# An antibody Fv at the surface of UPF0301 protein CMK56_07480

The target was UPF0301 protein CMK56_07480 from Pseudomonadota, possibly a single domain of it. The site combined a short helix with neighbouring loops and strands, and mixed nonpolar with charged side chains. All structures and binding outcomes here were computed, not measured.

Target sequence: MTSTNLTNHFLLALPCLEGSCFEGSLTYICEHSVTTGAVGIVINKPLQAPLVSLLENVDVDAKNSDISSLPVYFGGPVQADQGFVLHRPLGSWNSTSAVTADIGLTTSKDILTALGTNGIADQSLLRDFIVSVGYAGWSPGQLEEEIVQNSWLSVKADPKIIFDTSYEKRFKAAMDSVGISMLDLASGVYGHA

Starting heavy and light chains: VH: EVQLVESGGGLVQPGGSLRLSCAASGFTFSKHAMHWVRQAPGKGLEWVASIRTRRGRTYYADSVKGRFTISADTSKNTAYLQMNSLRAEDTAVYYCARRRGIVNPDSEDYWGQGTLVTVSS VL: DIQMTQSPSSLSASVGDRVTITCRASQSIEIFLAWYQQKPGKAPKLLIYSADTLYSGVPSRFSGSRSGTDFTLTISSLQPEDFATYYCQQEDLDFTMTFGQGTKVEIK

In silico complex, binder last:
């Protein structure tokens, strides 16, 4: 069995996921290994609540108005009572997991405090970010089985889709990057050798 | 042990005012939102107002905006609901609550037993 | 504004029955829906949060599920203490609360 590491890949939800919390989702895989499974962040499902609400829930002063109305995203169903920040540059926040040399996933309060205090004023510290609640998790072997069962299509991630593309357009942008249409997804044609 | 105790309910004439209190114990009051939820006789639950106790941000249902004021005194671990320009449709049992929060270090949900407000001639 | 629509408004059931209650959100709320139980003269009690997660101390006969904007509370085998009114409630980061209109479960 060939080992495939999907860290720094997108997962496009396929039609069998309709009705689930992953319907229409684009998930960025932040970690994938044979021993720990996978961790991902859904990046195209904003919540109605603004970022100031999350900051106040974790007791961070949200006086900086330039970020207070930004959306919080639904990152996935696991630990939906916890905040996660997908960001660049990688930085050195207390809990940062490196996804790439430039992209990190951070759960510690210090990055949220910096957002509340400074906003986006110092781009050498924090250039781009997505704040979410919850994450998508897979046990060892589970993601591989779901891909075999046509639950997901994996695509190499593009940082422009994560940080420079509006959330409404991210799914289609990921499909376009590999030349797949919505018709192809609906028919299942893409899965044949 | 977490306790929420409402007080200040009673009979009041239309157009009158009443102040409800919610005394809290057993948790760090300044780290939580406090909520008022009412239930008219024979009816469902209706959210009324919320306050984030640390910075005093407030939220109101449209049905009470401009007439009701929620406040908190963290030194007394007490939330308040000042109800002005009362109407017959404000007749209800008023509960105070602390709900489990999304992205919050405390995931417990607690409600008081309620206090009855009757608005009648 | 998001509206929560419950159905049915009431139902009659016997001890041991499987009971299903539905709540529909007017817009996507992802998984952020709670279920409450209320008995006459008592404050509501949380049963389920995040669509399908049992609150501490809640019996396993209660379960929640989601399909799109449709949420379901299921009681697998109704017990005498389960005759009550059930409310769905949108969970919100802004600390506001939107309730469904309630479903009364009565003895048949």
């Amino acid at each position: 069995m060939t080992s495939t590491n999907l860290t720094n890949h997108f997962l496009l939800a396929l039609p069998c996921l309709e009705g689930s919390c992953f319907e229409g989702s684009l998930t960025y895989i932040c970690e994938h290994s044979v021993t720990t499974g996978a961790v991902g962040i859904v990046i195209n499902k904003p919540l109605q609540a603004p970022l100031v609400s999350l900051l106040e829930n974790v007791d961070v002063d949200a006086k900086n108005s330039d970020i207070s109305s930004l959306p919080v995203y639904f990152g996935g169903p696991v630990q939906a009572d916890q905040g996660f920040v997908l960001h660049r540059p990688l930085g050195s926040w207390n809990s940062t997991s490196a996804v790439t040399a430039d992209i990190g996933l951070t759960t510690s309060k210090d990055i949220l405090t910096a957002l509340g205090t400074n906003g986006i004023a110092d781009q050498s510290l924090l250039r781009d970010f997505i704040v979410s609640v919850g994450y998508a998790g897979w046990s060892p072997g589970q993601l591989e089985e779901e891909i075999v069962q046509n639950s997901w299509l994996s695509v190499k991630a593009d940082p422009k889709i994560i940080f420079d593309t509006s959330y409404e357009k991210r799914f289609k942008a990921a499909m376009d990057s590999v030349g797949i249409s919505m018709l192809d997804l609906a028919s299942g044609v893409y899965g044949h050798a | 042990e977490v306790q929420l105790v409402e007080s200040g309910g009673g009979l009041v004439q239309p157009g009158g005012s009443l102040r409800l209190s919610c005394a809290a114990s057993g948790f760090t009051f300044s780290k939580h939102a406090m909520h008022w939820v009412r239930q008219a006789p024979g009816k469902g639950l209706e959210w009324v107002a919320s306050i984030r106790t640390r910075r005093g941000r407030t939220y109101y249902a449209d049905s009470v905006k401009g007439r009701f004021t929620i406040s908190a005194d963290t030194s007394k671990n007490t939330a308040y609901l000042q109800m002005n320009s009362l109407r017959a449709e404000d007749t209800a049992v008023y509960y105070c609550a602390r709900r489990r929060g999304i992205v919050n270090p405390d995931s417990e949900d607690y409600w008081g037993q309620g206090t009855l407000v009757t608005v009648s001639s | 504004d998001i509206q929560m629509t419950q159905s049915p408004s009431s139902l009659s059931a016997s001890v041991g029955d499987r009971v299903t209650i539905t709540c529909r959100a007017s817009q996507s709320i992802e998984i952020f829906l709670a279920w409450y139980q209320q008995k006459p003269g008592k404050a509501p009690k949380l049963l389920i949060y995040s669509a399908d997660t049992l609150y501490s101390g809640v019996p396993s006969r209660f379960s929640g599920s989601r399909s799109g904007t449709d949420f379901t509370l299921t009681i697998s085998s109704l017990q005498p203490e389960d005759f009550a009114t059930y409310y769905c409630q949108q969970e919100d980061l802004d600390f506001t609360m939107t309730f469904g209109q309630g479903t009364k479960v009565e003895i048949k």

Numbering is sequential along each chain. Each variant was built from, and compared with, the working design, the best obtained up to that point.

## CDR-H2 and CDR-L3

The first variant was heavy R55E + light D94T. Heavy R55 had formed salt bridges with target D59 and D61, and light D94 had hydrogen-bonded to target S53. Affinity was estimated to be lower than that of the starting design. Heavy E55 lay near the like charges of target E56 and D59, and light T94 only grazed S53. Repulsion was a plausible cause, though neither mutation was tested alone.

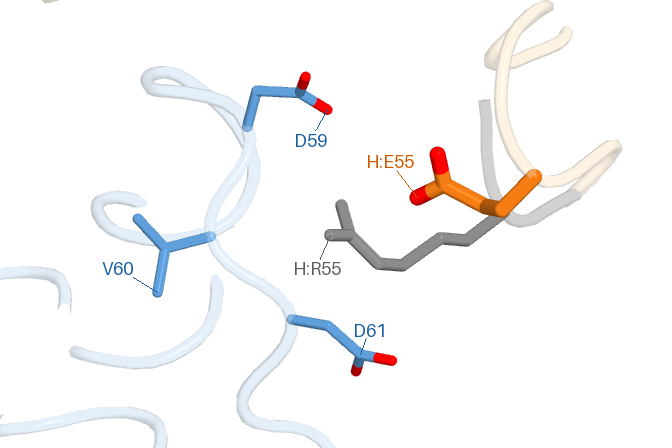
Heavy R55E beside target D59, V60 and D61, with the old side chain gray, the new one orange and target residues blue. Only one of the repeated predictions is pictured each time, with dashes for its possible hydrogen bonds; the description keeps to bonds found in a majority of the models.

## The tip of CDR-H3

Heavy V103N replaced a valine that packed against target L54, D81, Q82 and V133 and shared a backbone hydrogen bond with D81. It seemed, in the prediction, to diminish affinity greatly. No reliable binding arrangement emerged, possibly because a polar amide was poorly suited to these partly nonpolar surroundings.

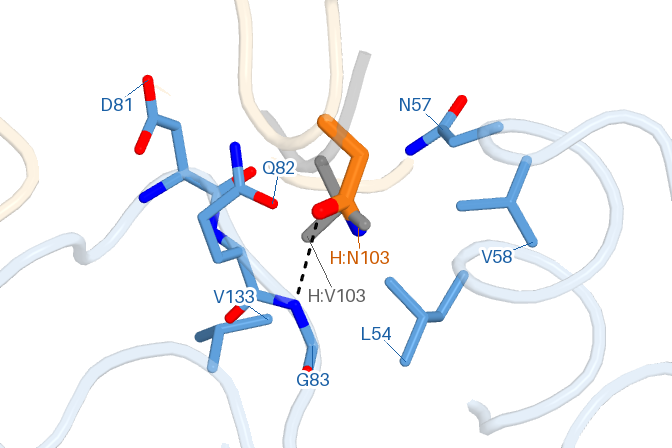
Heavy V103N among target L54, V58, D81, Q82 and V133.

Heavy V103Y + N104V changed the same valine and an asparagine that brushed target N57 and D81. With these mutations the complex was predicted to form more readily, and the variant became the working design. Heavy Y103 kept the backbone bond and lay against target L54, V58, Q82, G83 and L112. Heavy V104 packed on target N57 and heavy I102 reached V133, while light E30 stopped packing on K45. Added nonpolar contact probably helped, but the credit could not be divided.

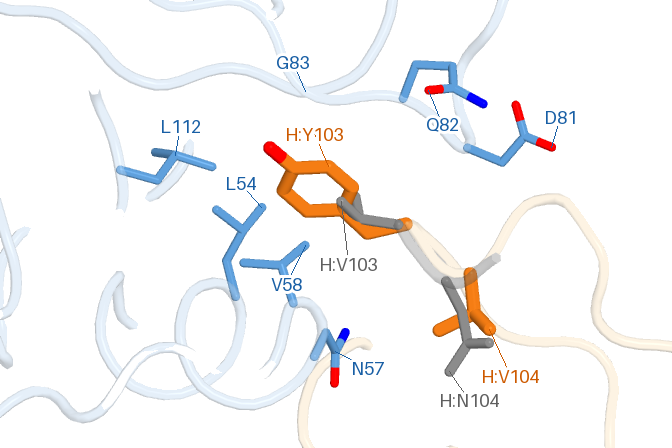
Heavy V103Y + N104V with target L54, N57, V58, Q82 and L112.

## CDR-L1 and CDR-H2

Light I31V shortened a side chain resting on target F74 and P77. Estimated affinity was higher than that of the working design, and the mutation was kept. Light V31 retained F74 but no longer packed on P77, so the contacts did not explain the gain.

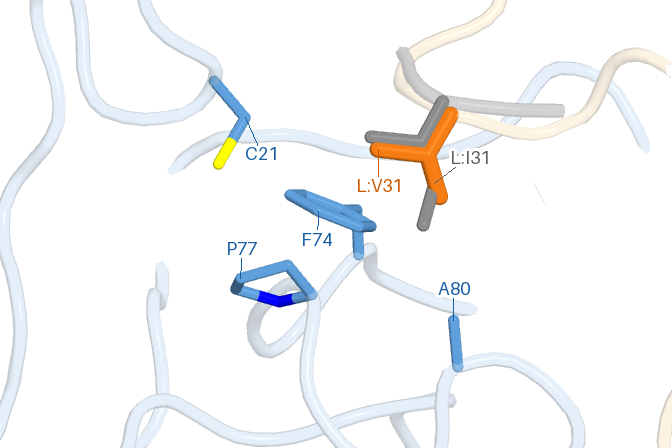
Light I31V near target F74 and P77.

Heavy R55G removed an arginine that by then paired with target E56, D59 and D61. The modelled affinity fell. Glycine made no lasting target contact. Together with the glutamate variant, this suggested that the acidic patch favored a positive partner, although glycine may also have loosened the loop.

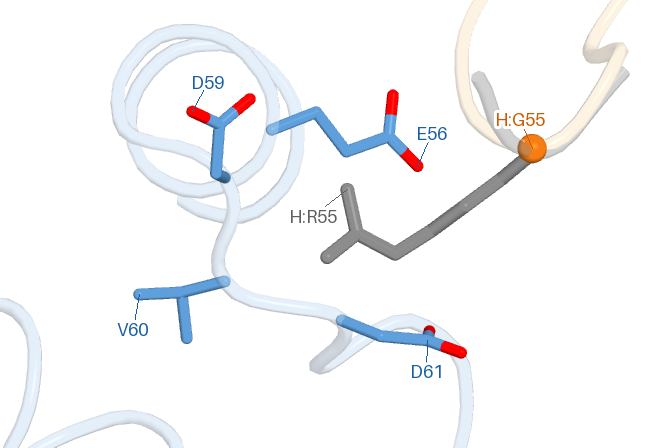
Heavy R55G opposite target E56, D59 and D61.

## CDR-H3 and its neighbours

The next variant combined heavy R52N + Y103T with light F32M. Heavy R52 had contacted target E56 and N57, heavy Y103 had occupied the pocket by L54 and V58, and light F32 had packed on L47, F74, A80 and V133. The complex was expected to form far less readily. Its geometry could not be established. A charge and two aromatic rings had gone together, so no single loss could be blamed.

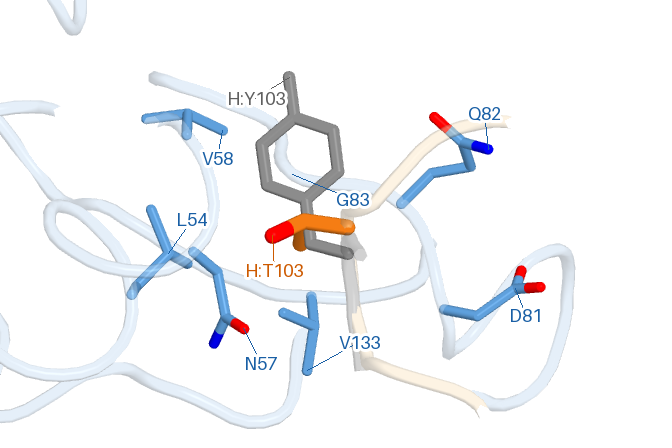
Heavy Y103T with target L54, V58, D81 and Q82.

Heavy R100N + Y103R replaced an arginine salt-bridged to target D81, along with the pocket tyrosine. Affinity was estimated to be far below that of the working design. The Fv found no dependable placement. Losing the salt bridge, bringing a charge against target L54 and V58, or both could have been responsible.

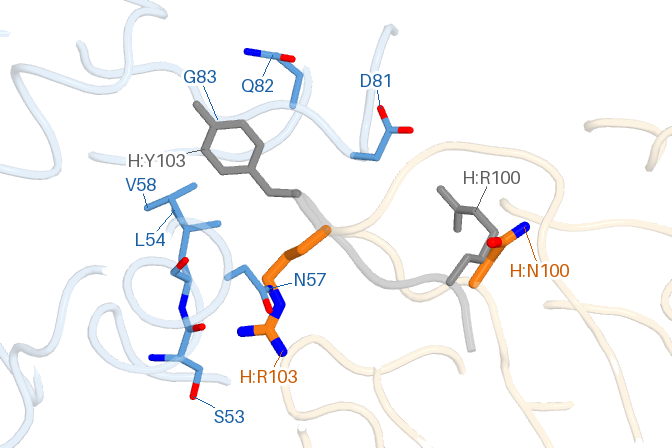
Heavy R100N + Y103R near target L54, V58, D81 and Q82.

Heavy I102E + Y103F altered the tyrosine and the adjacent isoleucine, which packed on target D81 and V133 and hydrogen-bonded through its backbone to N57. The pair seemed to diminish predicted affinity sharply. The bound arrangement was uncertain. Glutamate would have put a negative charge near both an acid and a nonpolar side chain, making it the likelier, though unproven, cause.

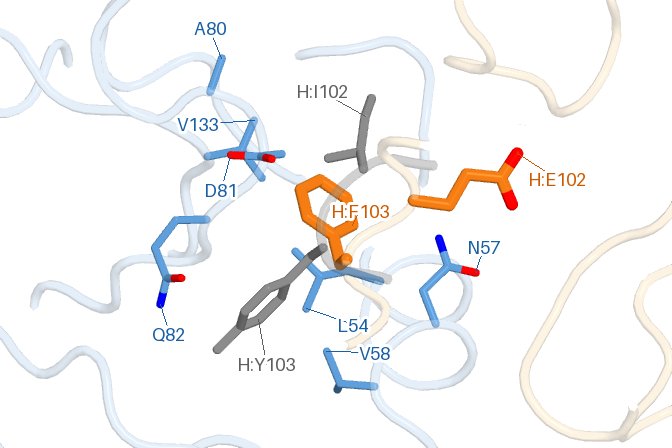
Heavy I102E + Y103F with target N57, D81, Q82 and V133.

Heavy Y103F was then combined with heavy P105V + light Y49V. Besides the pocket tyrosine, this changed a proline and a framework tyrosine that lightly touched target N57 and D81, respectively. The complex was predicted to form less readily. Heavy F103 kept the tyrosine's contacts except target L112, and neither new valine engaged the target steadily. Heavy I102 gained target L54, but heavy R55 lost E56 and light L93 lost V72. Phenylalanine could evidently occupy the modelled pocket, and the cause of the decline remained unresolved.

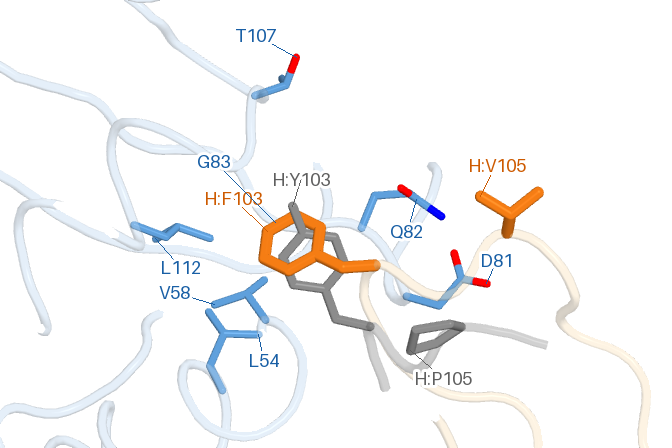
Heavy Y103F + P105V with target L54, V58, Q82 and L112.

## The light-chain loops and the charged rim

Light F32L replaced the ring lying against target L47, F74, A80 and V133. Estimated affinity was much lower than that of the working design. Leucine reached only L47. Heavy Y103 gained a hydrogen bond to the backbone of target T107, while heavy R55 lost its salt bridge to E56. A smaller, branched side chain apparently could not cover this broad nonpolar patch.

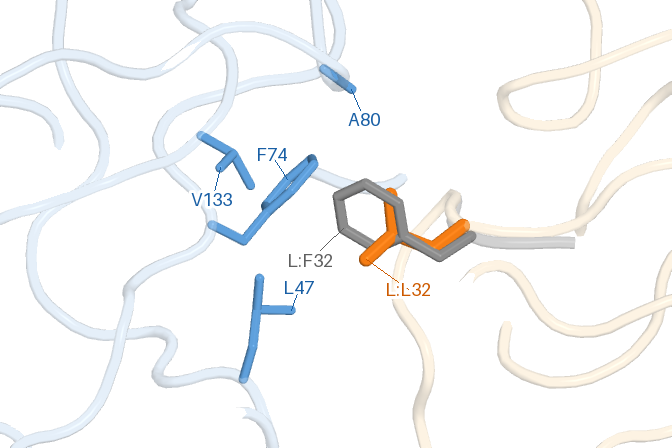
Light F32L with target L47, F74, A80 and V133.

Heavy R55D + Y103R + light D92Q changed the arginine facing the acidic patch, the pocket tyrosine and an aspartate that skimmed target A49. The combination seemed to diminish computed affinity severely. No trustworthy complex was obtained. An acid facing acids and a charge in the pocket were both plausible liabilities, echoing earlier variants.

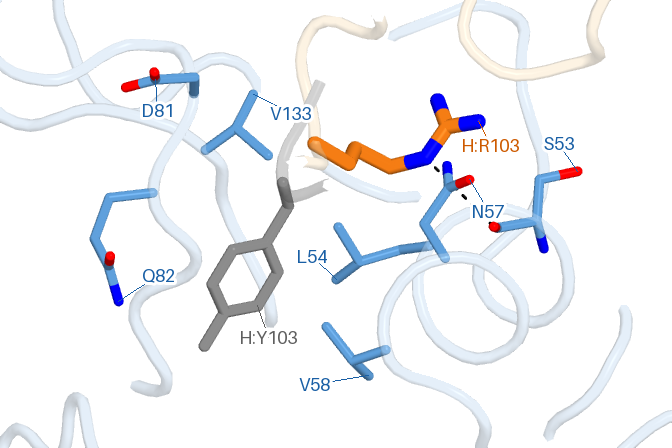
Heavy Y103R near target L54, V58, D81 and V133.

In heavy R54E + R57M + light L93M, the original R54 had paired with target D59, and R57 had only grazed V52 and E56. Light L93 had packed on target A49, L54 and V72. The complex was expected to form much less readily. Its pose was unresolved. Charge reversal opposite D59 was a reasonable suspect, but the methionines could have contributed.

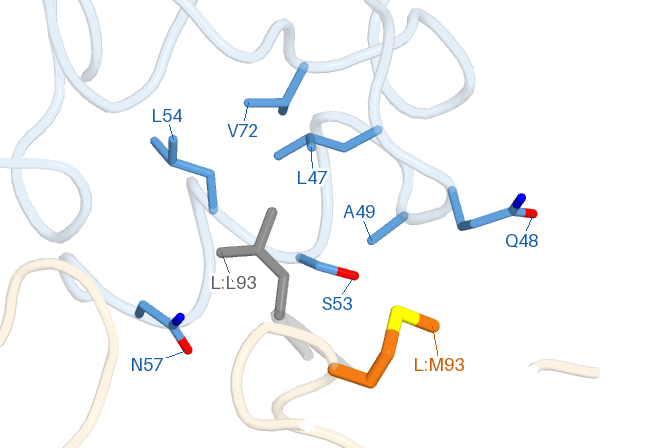
Light L93M, laid onto the earlier design's pose, with target A49, L54 and V72.

## CDR-H3 and CDR-L3

Heavy R99I + Y103V + light D92S changed an arginine without steady target contact, the pocket tyrosine and the aspartate at the edge of target A49. Affinity was estimated to exceed that of the working design, and all three mutations were carried forward. Heavy V103 kept target L54, V58, Q82 and the backbone bond to D81, while heavy I99 and light S92 made no persistent contact. Light L93 gained a backbone hydrogen bond to target N57, and light D94 lost its bond to S53. The tyrosine was thus dispensable here. The gain may have come indirectly, through loop shape.

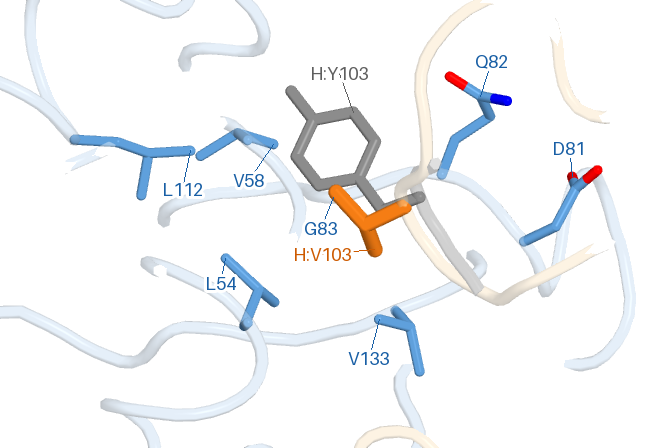
Heavy Y103V with target L54, V58, D81 and Q82.

Light D94R reversed the charge of a residue that now only brushed target A49, P50 and S53. Predicted affinity dropped steeply. The arginine packed on P50, and CDR-H2 contacts shifted. Heavy R52 and R55 gained hydrogen bonds to the target backbone but lost, respectively, packing and a salt bridge with E56, which heavy R57 now packed against. A bulky cation may have disturbed this arginine-rich loop, though the contacts did not clearly account for so large a loss.

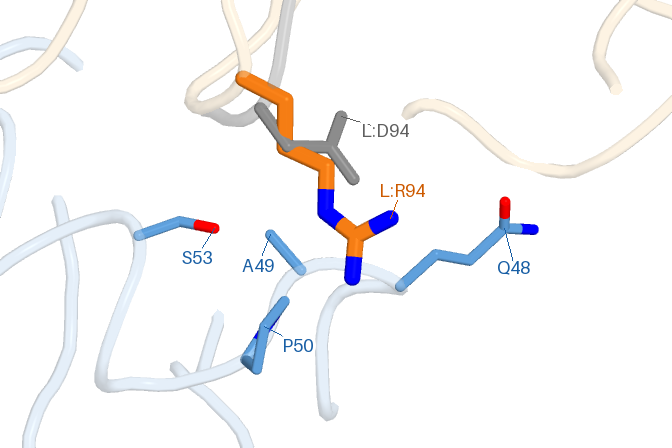
Light D94R beside target A49, P50 and S53.

## The assembled interface

The best design overall carried heavy R99I + N104V and light I31V + D92S, with heavy position 103 back at its original valine. It was predicted to bind far better than the starting design, with a confidently modelled interface.

Final heavy and light chains: VH: EVQLVESGGGLVQPGGSLRLSCAASGFTFSKHAMHWVRQAPGKGLEWVASIRTRRGRTYYADSVKGRFTISADTSKNTAYLQMNSLRAEDTAVYYCARIRGIVVPDSEDYWGQGTLVTVSS VL: DIQMTQSPSSLSASVGDRVTITCRASQSIEVFLAWYQQKPGKAPKLLIYSADTLYSGVPSRFSGSRSGTDFTLTISSLQPEDFATYYCQQESLDFTMTFGQGTKVEIK

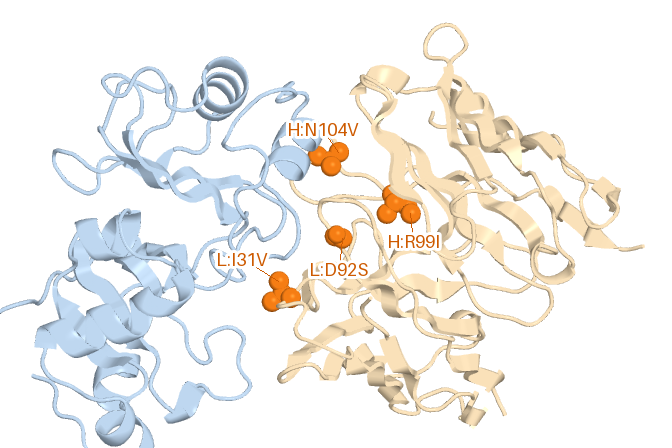
The final complex, with the target pale blue, the binder pale orange and side chains that differ from the start as orange spheres.

The predictions favored nonpolar packing bordered by complementary charges. Light position 32 was best served by phenylalanine over target L47, F74, A80 and V133, with valine preferred to isoleucine at light 31. Heavy position 103 suited valine or tyrosine against target L54 and V58, with its backbone bonded to D81. Heavy I102, heavy V104 and light L93 supplied further packing. Arginine was favored at heavy 55, facing target E56, D59 and D61. Heavy R52, R54 and R100 also met target acids, but were only changed in combinations.

The clearest things to avoid were asparagine at heavy 103, leucine at light 32, arginine at light 94 and loss of the heavy 55 side chain. On evidence from combined mutations only, the predictions also disfavored acids at heavy 54, 55 and 102, and arginine or threonine at heavy 103.